**Biochemist:** The target is a methyl-accepting chemotaxis protein from Stutzerimonas, and the binder is a 75-residue minibinder. Nobody has measured binding here: the structures and the effects we discuss all come from a structure prediction model.

Target sequence: MQPVAQRTHDAVQQADGIAGTLGDTVTSFDDIVQWAQQIAVAAQQQSHVTQEINELAVRIHTASEEGAPDAVTLREQLVISQRLAGMSR

Starting binder sequence: SVRALLAIVEANIASLEEQREQLEAIIEAIANMGPPDEELDAKARAQVENVETLLAGAREVKAKLEEMLAAEENS

The predicted pose of the binder on its target:
């Protein structure tokens, strides 16, 4: 058989190997992008939870002003809640 | 990079665990209010459920990123 036929066979085998490596690389990047998107969505949902926590705290404070049979106790519970929330506020 | 994403998701998990503690304390504060407020209690408990769902998802993503990081060491 001619040397050209053997070189063609080798080139096809090499091209198949390169295509396989490129396919694996593209799959890996796609996974990374998808997981980064899931992390971003989770961060947005976590921000919503933070907003709800703030609204709950405001409503507890408002309730203590309007119908506070024991305003000192409610304020102490709210202060404890804020300390357990960690830093800052 | 995978390592950068792993650090981000670990920080998100820690923050979510802290929010769960905040919500548990808020639920206790609501229970100590003078008149019972079932609507406020239900809202707080709904947020606990949201946090638990987010934690489960974040831990799943963390596990997948750890697998991918291990595969990078084999390349």
């Amino acid at each position: 058989m001619q040397p050209v036929a053997q070189r063609t066979h080798d080139a096809v085998q090499q091209a198949d190997g390169i295509a396989g490596t490129l396919g694996d690389t593209v799959t890996s990047f796609d996974d990374i992008v998808q997981w980064a998107q899931q992390i971003a969505v989770a961060a947005q949902q976590q921000s919503h939870v933070t907003q709800e926590i703030n609204e709950l705290a405001v409503r507890i404070h408002t309730a203590s002003e309007e119908g506070a049979p024991d305003a000192v106790t409610l304020r102490e519970q709210l202060v404890i809640s804020q300390r357990l929330a960690g830093m800052s506020r | 990079s995978v390592r950068a994403l792993l650090a981000i998701v670990e920080a998100n998990i820690a923050s979510l665990e802290e929010q769960r503690e905040q919500l548990e304390a808020i639920i206790e504060a609501i229970a100590n209010m003078g008149p019972p407020d079932e609507e406020l209690d239900a809202k707080a408990r709904a947020q606990v459920e949201n946090v638990e769902t987010l934690l489960a998802g974040a831990r799943e993503v963390k596990a997948k990123l750890e697998e991918m990081l291990a595969a990078e060491e084999n390349s």

First step, in the binder's helix 1: if we introduced Asn12Leu, should we expect the binder to improve?

**Structural biologist:** Yes, improvement is expected, so Leu12 joins the running best. In the model, the binder's Asn12 only grazes the target's Ile39 and Gln46, while Leu12 rests firmly against both. The binder's Gln19 also gains contact with Gln46. My inference is that a greasy side chain suits a spot beside Ile39 better than a polar amide does.

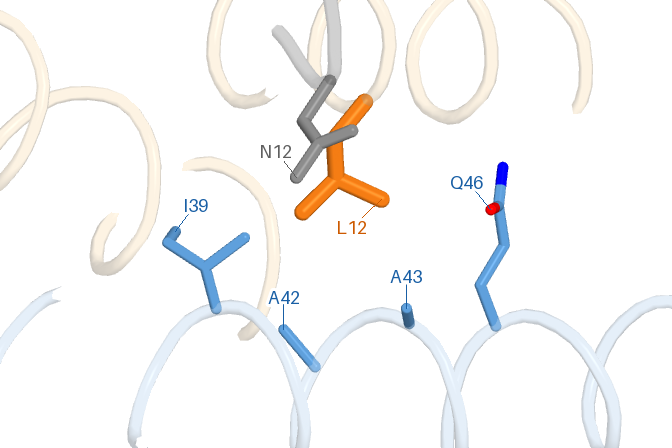
Close-up of Asn12Leu with the target's Ile39, Ala42, Ala43 and Gln46; the old side chain is gray, the new one orange and the target's residues blue. Each close-up shows one of several predicted models, with close polar atoms joined by dashes; some don't hold up in repeat predictions, and the text doesn't count them.

**Biochemist:** Now helix 2, with Leu12 in place. Is binding impaired by Asn50Glu?

**Structural biologist:** Yes, it is predicted to be impaired, and Asn50 stays. Asn50 has only a light contact with the target's Val49; Glu50 leans on Gln46 instead. The whole pose also shifts. The binder's Val2 and Leu5 pick up Phe29, and Leu5 also reaches Val33, but Leu5 loses Ala36, Val9 loses Ile39 and Leu12 loses Gln46. The likely cost is that lost helix 1 packing, though the contacts don't say why this position moves the pose.

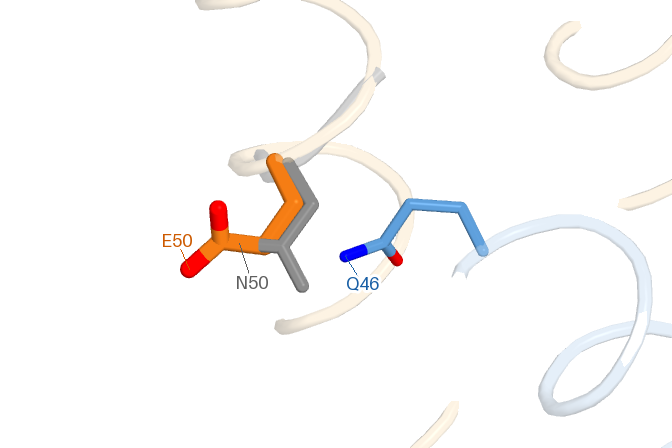
Close-up of Asn50Glu with the target's Gln46, the old binder laid onto the new pose.

**Biochemist:** A triple next: Val9Glu in helix 1, with Lys43Ser and Lys64Ile in helix 2. Give me a call on Val9Glu/Lys43Ser/Lys64Ile: keep, cut, or indifferent?

**Structural biologist:** Cut; binding is predicted to worsen by a wide margin, and the model no longer settles on a pose it trusts. In the running best, Val9 sits against the target's Ile39, Lys43 lies near Arg59 with the same charge, and Lys64 lies along Trp35. Placing a charged Glu9 where Val9 met Ile39 is a plausible problem, but three changes arrived together and this step cannot divide the blame.

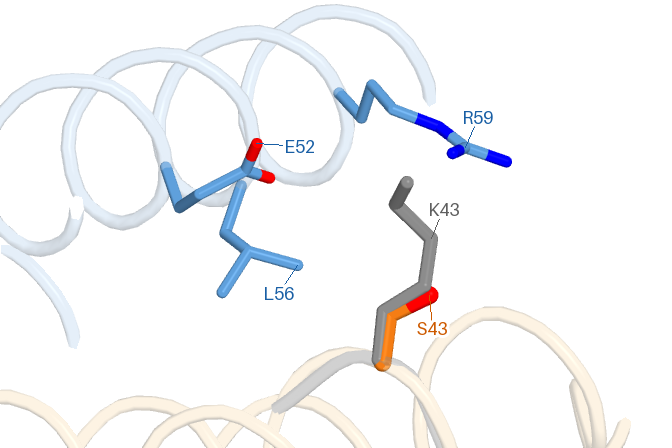
Close-up of Lys43Ser with the target's Glu52, Leu56 and Arg59, the variant laid onto the earlier design's pose.

**Biochemist:** Back to position 50, still Asn in the running best. True or false: Asn50Ala would boost the binder's affinity for the target.

**Structural biologist:** False; affinity is predicted to go down, so Asn50 remains. Ala50 swaps the faint touch on the target's Val49 for an equally faint one on Gln46. The pose shifts just as it did with Glu50: Val2 and Leu5 move onto Phe29, Leu5 adds Val33, and the contacts of Leu5 with Ala36, Val9 with Ile39 and Leu12 with Gln46 disappear. Since a small neutral residue and a charged one give the same shift, negative charge alone is unlikely to be the cause. The contacts leave the real reason open.

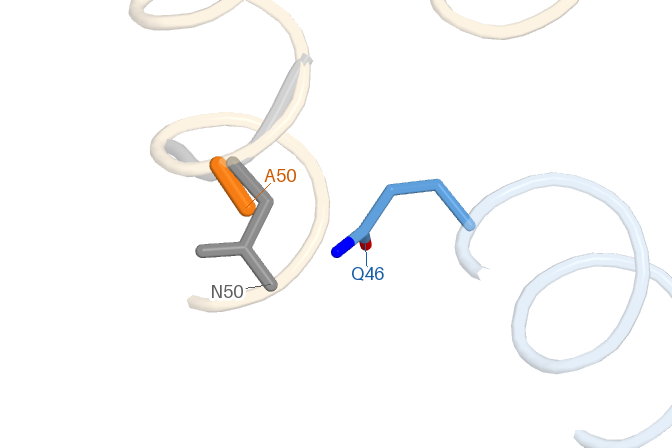
Close-up of Asn50Ala with the target's Gln46, the old binder laid onto the new pose.

**Biochemist:** Two substitutions in helix 2, then. How would you characterise the impact of Leu40Met/Lys64Gln on the bound state?

**Structural biologist:** The bound state is predicted to be essentially unaltered, and the running best keeps Leu40 and Lys64. Leu40 touches the target's Leu56 and Arg59; Met40 holds both and adds Ile60. Gln64 still lies against Trp35, as Lys64 did. Elsewhere, the binder's Ile26 gains Ile53 and Asp37 forms a salt bridge with Arg59, while Met33 loses Leu74. Met is about as greasy as Leu, which may be why position 40 accepts the exchange.

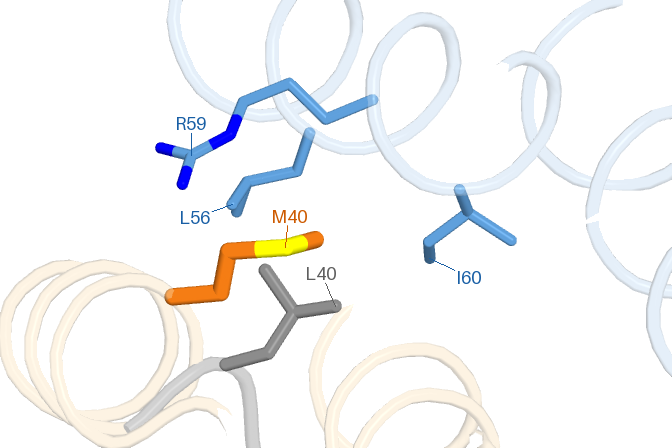
Close-up of Leu40Met with the target's Leu56, Arg59 and Ile60.

**Biochemist:** Helix 1 again, a single change. Is binding to the target preserved, improved, or reduced following Gln19Met?

**Structural biologist:** Reduced, and heavily, by the prediction; no reliable placement survives. Gln19 is a busy residue. Its side chain hydrogen-bonds to the backbone of the target's Gln46 and also to Thr50, while lying against Gln46, Val49 and Ile53. Met19 is similar in length but cannot make those hydrogen bonds, and that loss is the likeliest explanation. Nothing else changed, so the effect belongs to this substitution, and Gln19 stays.

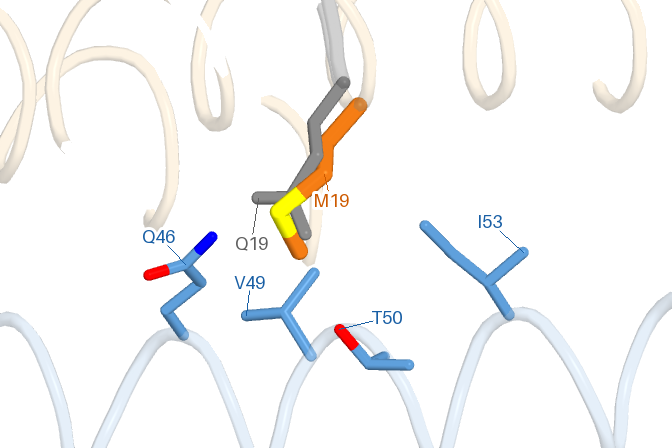
Close-up of Gln19Met with the target's Gln46, Val49, Thr50 and Ile53.

**Biochemist:** Three neighbours in helix 1 now: Leu16Arg, Glu18Arg and Gln19Asp. If we introduced Leu16Arg/Glu18Arg/Gln19Asp, should we expect the binder to improve?

**Structural biologist:** No, expect a steep decline, again without a dependable pose. Leu16 rests on the target's Gln46, Glu18 on Ser88, and Gln19 has the hydrogen bonds and packing just described. Asp19 is shorter than Gln and negatively charged, so it may not replace those contacts. Still, the two arginines came with it, and the prediction doesn't separate them. All three original residues remain.

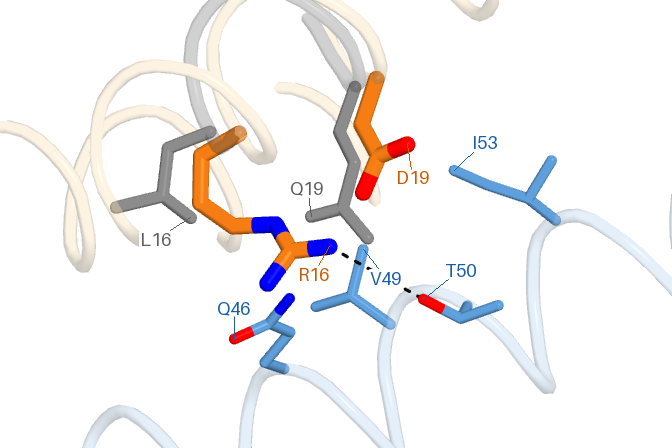
Close-up of Gln19Asp and Leu16Arg with the target's Gln46, Val49, Thr50 and Ile53.

**Biochemist:** Position 50 once more, this time with a long basic side chain. Is binding impaired by Asn50Arg?

**Structural biologist:** Not at all; it is predicted to be enhanced, and Arg50 joins Leu12 in the running best. Where Asn50 merely brushed the target's Val49, Arg50 packs firmly against it. The only listed loss is between the binder's Met33 and the target's Leu74. Length is a reasonable explanation: Arg can lay its carbon chain along Val49, whereas Ala50 is too short and Glu50 turned to Gln46.

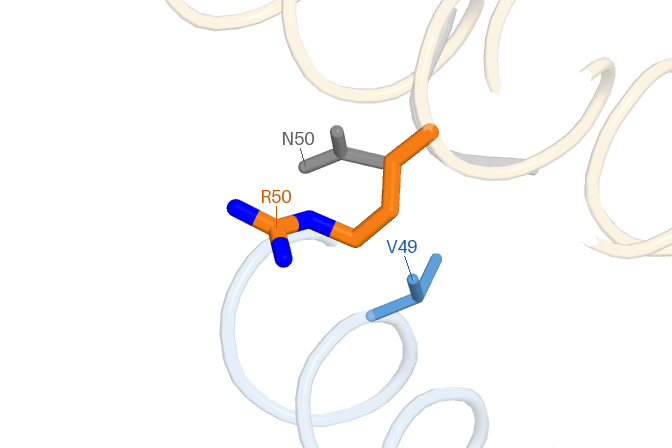
Close-up of Asn50Arg with the target's Val49.

**Biochemist:** Helix 1, with Leu12 and Arg50 both present. Give me a call on Ser15Asp: keep, cut, or indifferent?

**Structural biologist:** Indifferent; predicted binding is flat, so Ser15 stays for now. Ser15 hydrogen-bonds to the target's Gln46, and Asp15 retains only a slight contact there. Meanwhile the binder's Arg50 gains both a hydrogen bond to His48 and packing against it. The gain may offset the loss, which would fit a level result.

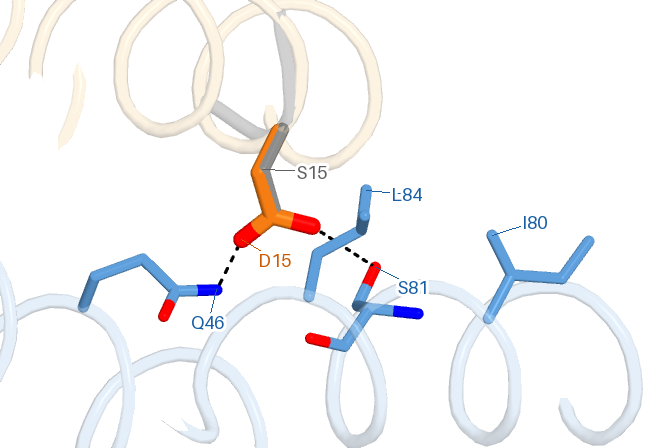
Close-up of Ser15Asp with the target's Gln46, Ile80, Ser81 and Leu84, the old binder laid onto the new pose.

**Biochemist:** A conservative-looking pair, one in each helix. True or false: Leu23Ile/Leu40Val would boost the binder's affinity for the target.

**Structural biologist:** False; affinity is predicted to fall sharply, and the model loses confidence in the complex. Leu23 sits on the target's Ile53, and Leu40 on Leu56 and Arg59. All four side chains are greasy, so polarity isn't the issue. Ile has a different shape from Leu, and Val is smaller, so the fit may suffer at either site. The pair cannot tell us which matters more, and both leucines stay.

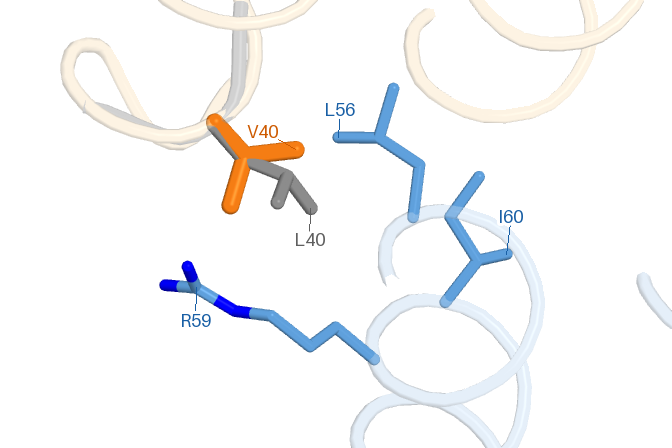
Close-up of Leu40Val with the target's Leu56, Arg59 and Ile60, the variant laid onto the earlier design's pose.

**Biochemist:** Mid-helix 2, a single change. How would you characterise the impact of Val51Pro on the bound state?

**Structural biologist:** The bound state is predicted to be strongly destabilised, with no trustworthy arrangement left. Val51 lies against the target's Val49, but the lost contact is probably the smaller matter. Proline disrupts a helix when placed in its middle, so the likely damage is to the binder's own shape. Val51 stays.

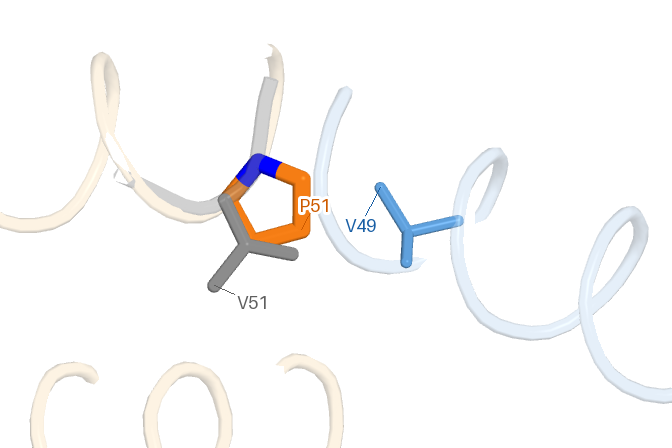
Close-up of Val51Pro with the target's Val49, the variant laid onto the earlier design's pose.

**Biochemist:** Position 23 on its own now. Is binding to the target preserved, improved, or reduced following Leu23Glu?

**Structural biologist:** Reduced, by a large predicted margin, and the pose can't be relied on. Leu23 meets the target's Ile53, a greasy partner. Glu23 brings a negative charge there, which Ile53 cannot compensate. With only one substitution, the loss is attributable to it, and Leu23 remains.

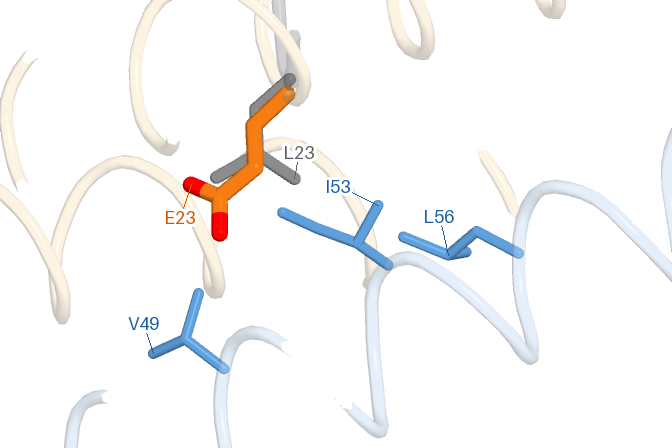
Close-up of Leu23Glu with the target's Val49, Ile53 and Leu56, the variant laid onto the earlier design's pose.

**Biochemist:** Ser15Asp returns, paired with a change near the end of helix 2. If we introduced Ser15Asp/Met68Gln, should we expect the binder to improve?

**Structural biologist:** Yes, improvement is expected, and both substitutions enter the running best. Asp15 again makes only a light contact with the target's Gln46, in place of Ser15's hydrogen bond. Met68 covers Ile32 and Trp35; Gln68 keeps just Trp35. On paper the contacts shrink, so they don't explain the gain. Ser15Asp alone was flat on this same background, which points to Met68Gln or to the combination.

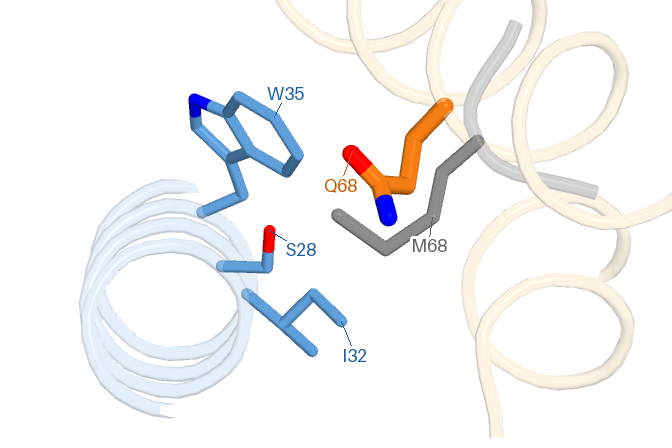
Close-up of Met68Gln with the target's Ser28, Ile32 and Trp35.

**Biochemist:** Helix 2 again, trading a longer polar residue for a short one. Is binding impaired by Gln47Ser?

**Structural biologist:** No, it is predicted to be preserved, and Gln47 is retained. Gln47 packs against the target's Glu52, whereas Ser47 hydrogen-bonds to it. The binder's Arg50 also forms a salt bridge with Glu52. One kind of contact seems to stand in for another, consistent with no net change.

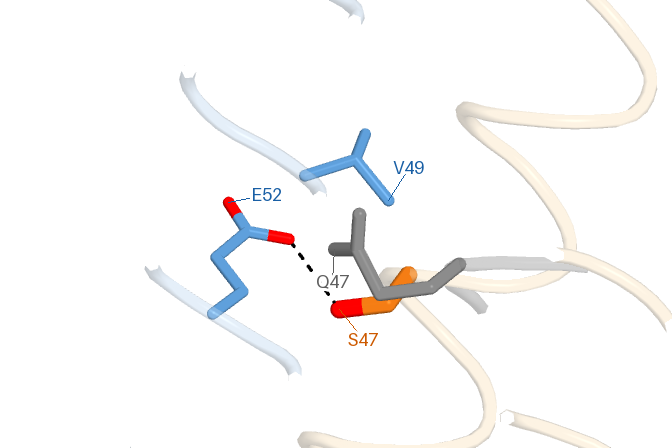
Close-up of Gln47Ser with the target's Val49 and Glu52.

**Biochemist:** Three larger side chains: Leu12Tyr and Ala29Leu in helix 1, Lys64Tyr in helix 2. Give me a call on Leu12Tyr/Ala29Leu/Lys64Tyr: keep, cut, or indifferent?

**Structural biologist:** Cut; binding is predicted to worsen greatly, and the complex is no longer placed with confidence. Leu12 now nestles against the target's Ala42, Ala43 and Gln46, Ala29 just reaches Ile60, and Lys64 lies on Trp35. Added bulk may not fit where the helices already sit close, but which of the three does the harm remains unknown. The earlier residues stay.

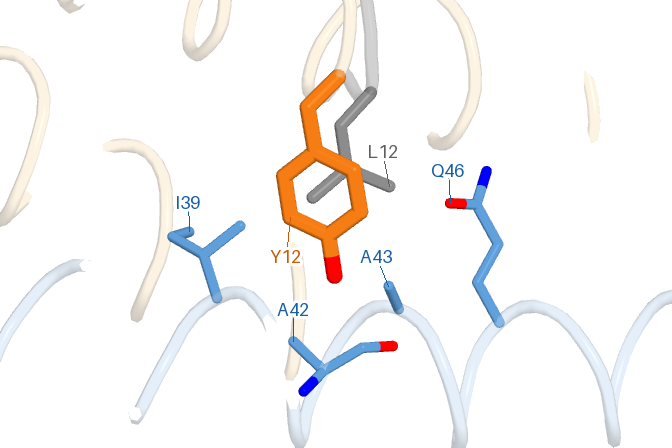
Close-up of Leu12Tyr with the target's Ile39, Ala42, Ala43 and Gln46.

**Biochemist:** Three aromatics this time, one in helix 1 and two in helix 2. True or false: Leu23Trp/Ala44Phe/Gln68Phe would boost the binder's affinity for the target.

**Structural biologist:** False; affinity is predicted to drop severely, with no pose worth trusting. Leu23 contacts the target's Ile53, Ala44 contacts Leu56, and Gln68 contacts Trp35. Each replacement is much bulkier, so crowding is a fair suspicion, most obviously where Ala becomes Phe. The trio is inseparable on this evidence, and none of it is adopted.

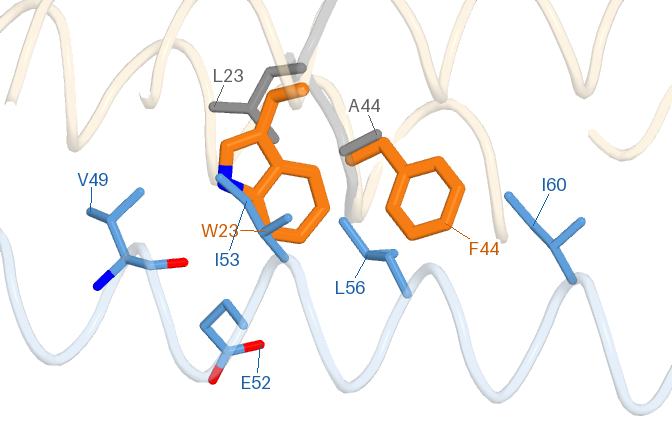
Close-up of Leu23Trp and Ala44Phe with the target's Val49, Glu52, Ile53, Leu56 and Ile60, the variant laid onto the earlier design's pose.

**Biochemist:** Another triple: Gln19Asn and Gln22Glu in helix 1, Lys43Arg in helix 2. How would you characterise the impact of Gln19Asn/Gln22Glu/Lys43Arg on the bound state?

**Structural biologist:** The bound state is predicted to be stabilised, and all three are carried forward. Asn19 keeps hydrogen bonds to the target's Gln46 and Thr50 and still touches Val49 and Ile53. Glu22 packs on Ile53, which Gln22 hardly reached. Lys43 lay against Arg59, like charge beside like; Arg43 is still near it, but now forms salt bridges with Glu52 and Glu55 and packs on Leu56. The binder's Asp15 firms up against Gln46, while Leu40 lets go of Leu56. The new salt bridges are an attractive explanation, but no variant isolates them from the other two changes.

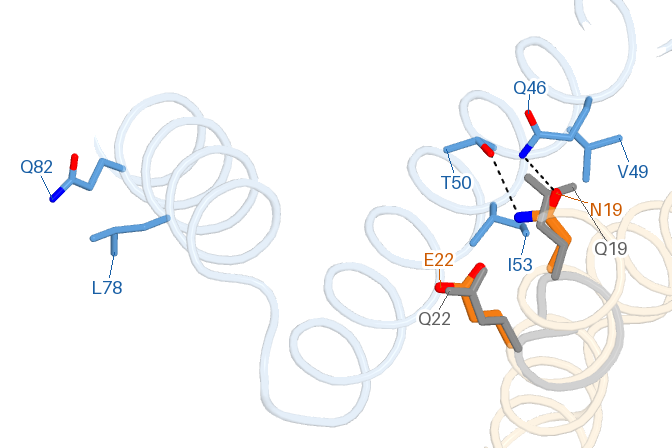
Close-up of Gln19Asn and Gln22Glu with the target's Gln46, Val49, Thr50, Ile53, Leu78 and Gln82.

**Biochemist:** So which design finishes on top, and what does it carry?

**Structural biologist:** The one from this last step, predicted to be far better than the start. It carries Asn12Leu, Ser15Asp, Gln19Asn, Gln22Glu, Lys43Arg, Asn50Arg and Met68Gln.

Final binder sequence: SVRALLAIVEALIADLEENREELEAIIEAIANMGPPDEELDARARAQVERVETLLAGAREVKAKLEEQLAAEENS

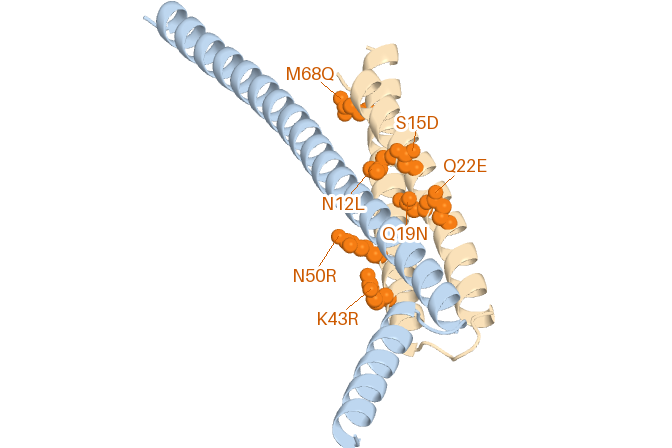
The whole final complex, with the target in pale blue, the binder in pale orange and the side chains that differ from the start as orange spheres.

**Biochemist:** What, then, does this target want from a binder?

**Structural biologist:** The predictions favor a greasy stripe along helix 1: Val2, Leu5, Val9, Leu12, Leu23, Ile26 and Ile30, set against the target's Ile32, Ala36, Ile39, Ala42, Ala43, Ile53, Leu56 and Ile60. Leu23 is the best tested of these: Glu alone is heavily penalised there, and Ile and Trp both appear in failed groups.

**Biochemist:** And the polar positions?

**Structural biologist:** Position 19 favors an amide that can hydrogen-bond to the target's Gln46 and Thr50. Gln and Asn both serve, Met fails on its own, and Asp fails in company. Position 43 favors Arg, near Glu52 and Glu55, though its benefit came as part of a group. Position 50 favors Arg over Asn, with Glu and Ala worse still. Position 15 tolerates Ser or Asp, and position 47 Gln or Ser.

**Biochemist:** What about the rest of helix 2?

**Structural biologist:** Val61, Lys64 and Leu65 cover the target's Trp35. Gln64 looks acceptable, as does Met40 in place of Leu40, since that pair was neutral together. Gln68 seems to help, with the doubt that it arrived alongside Asp15. What to avoid is proline at position 51, a charge facing Ile53 and, more tentatively, extra bulk at positions 12, 29, 44 and 68, where the larger side chains were only ever tried in groups.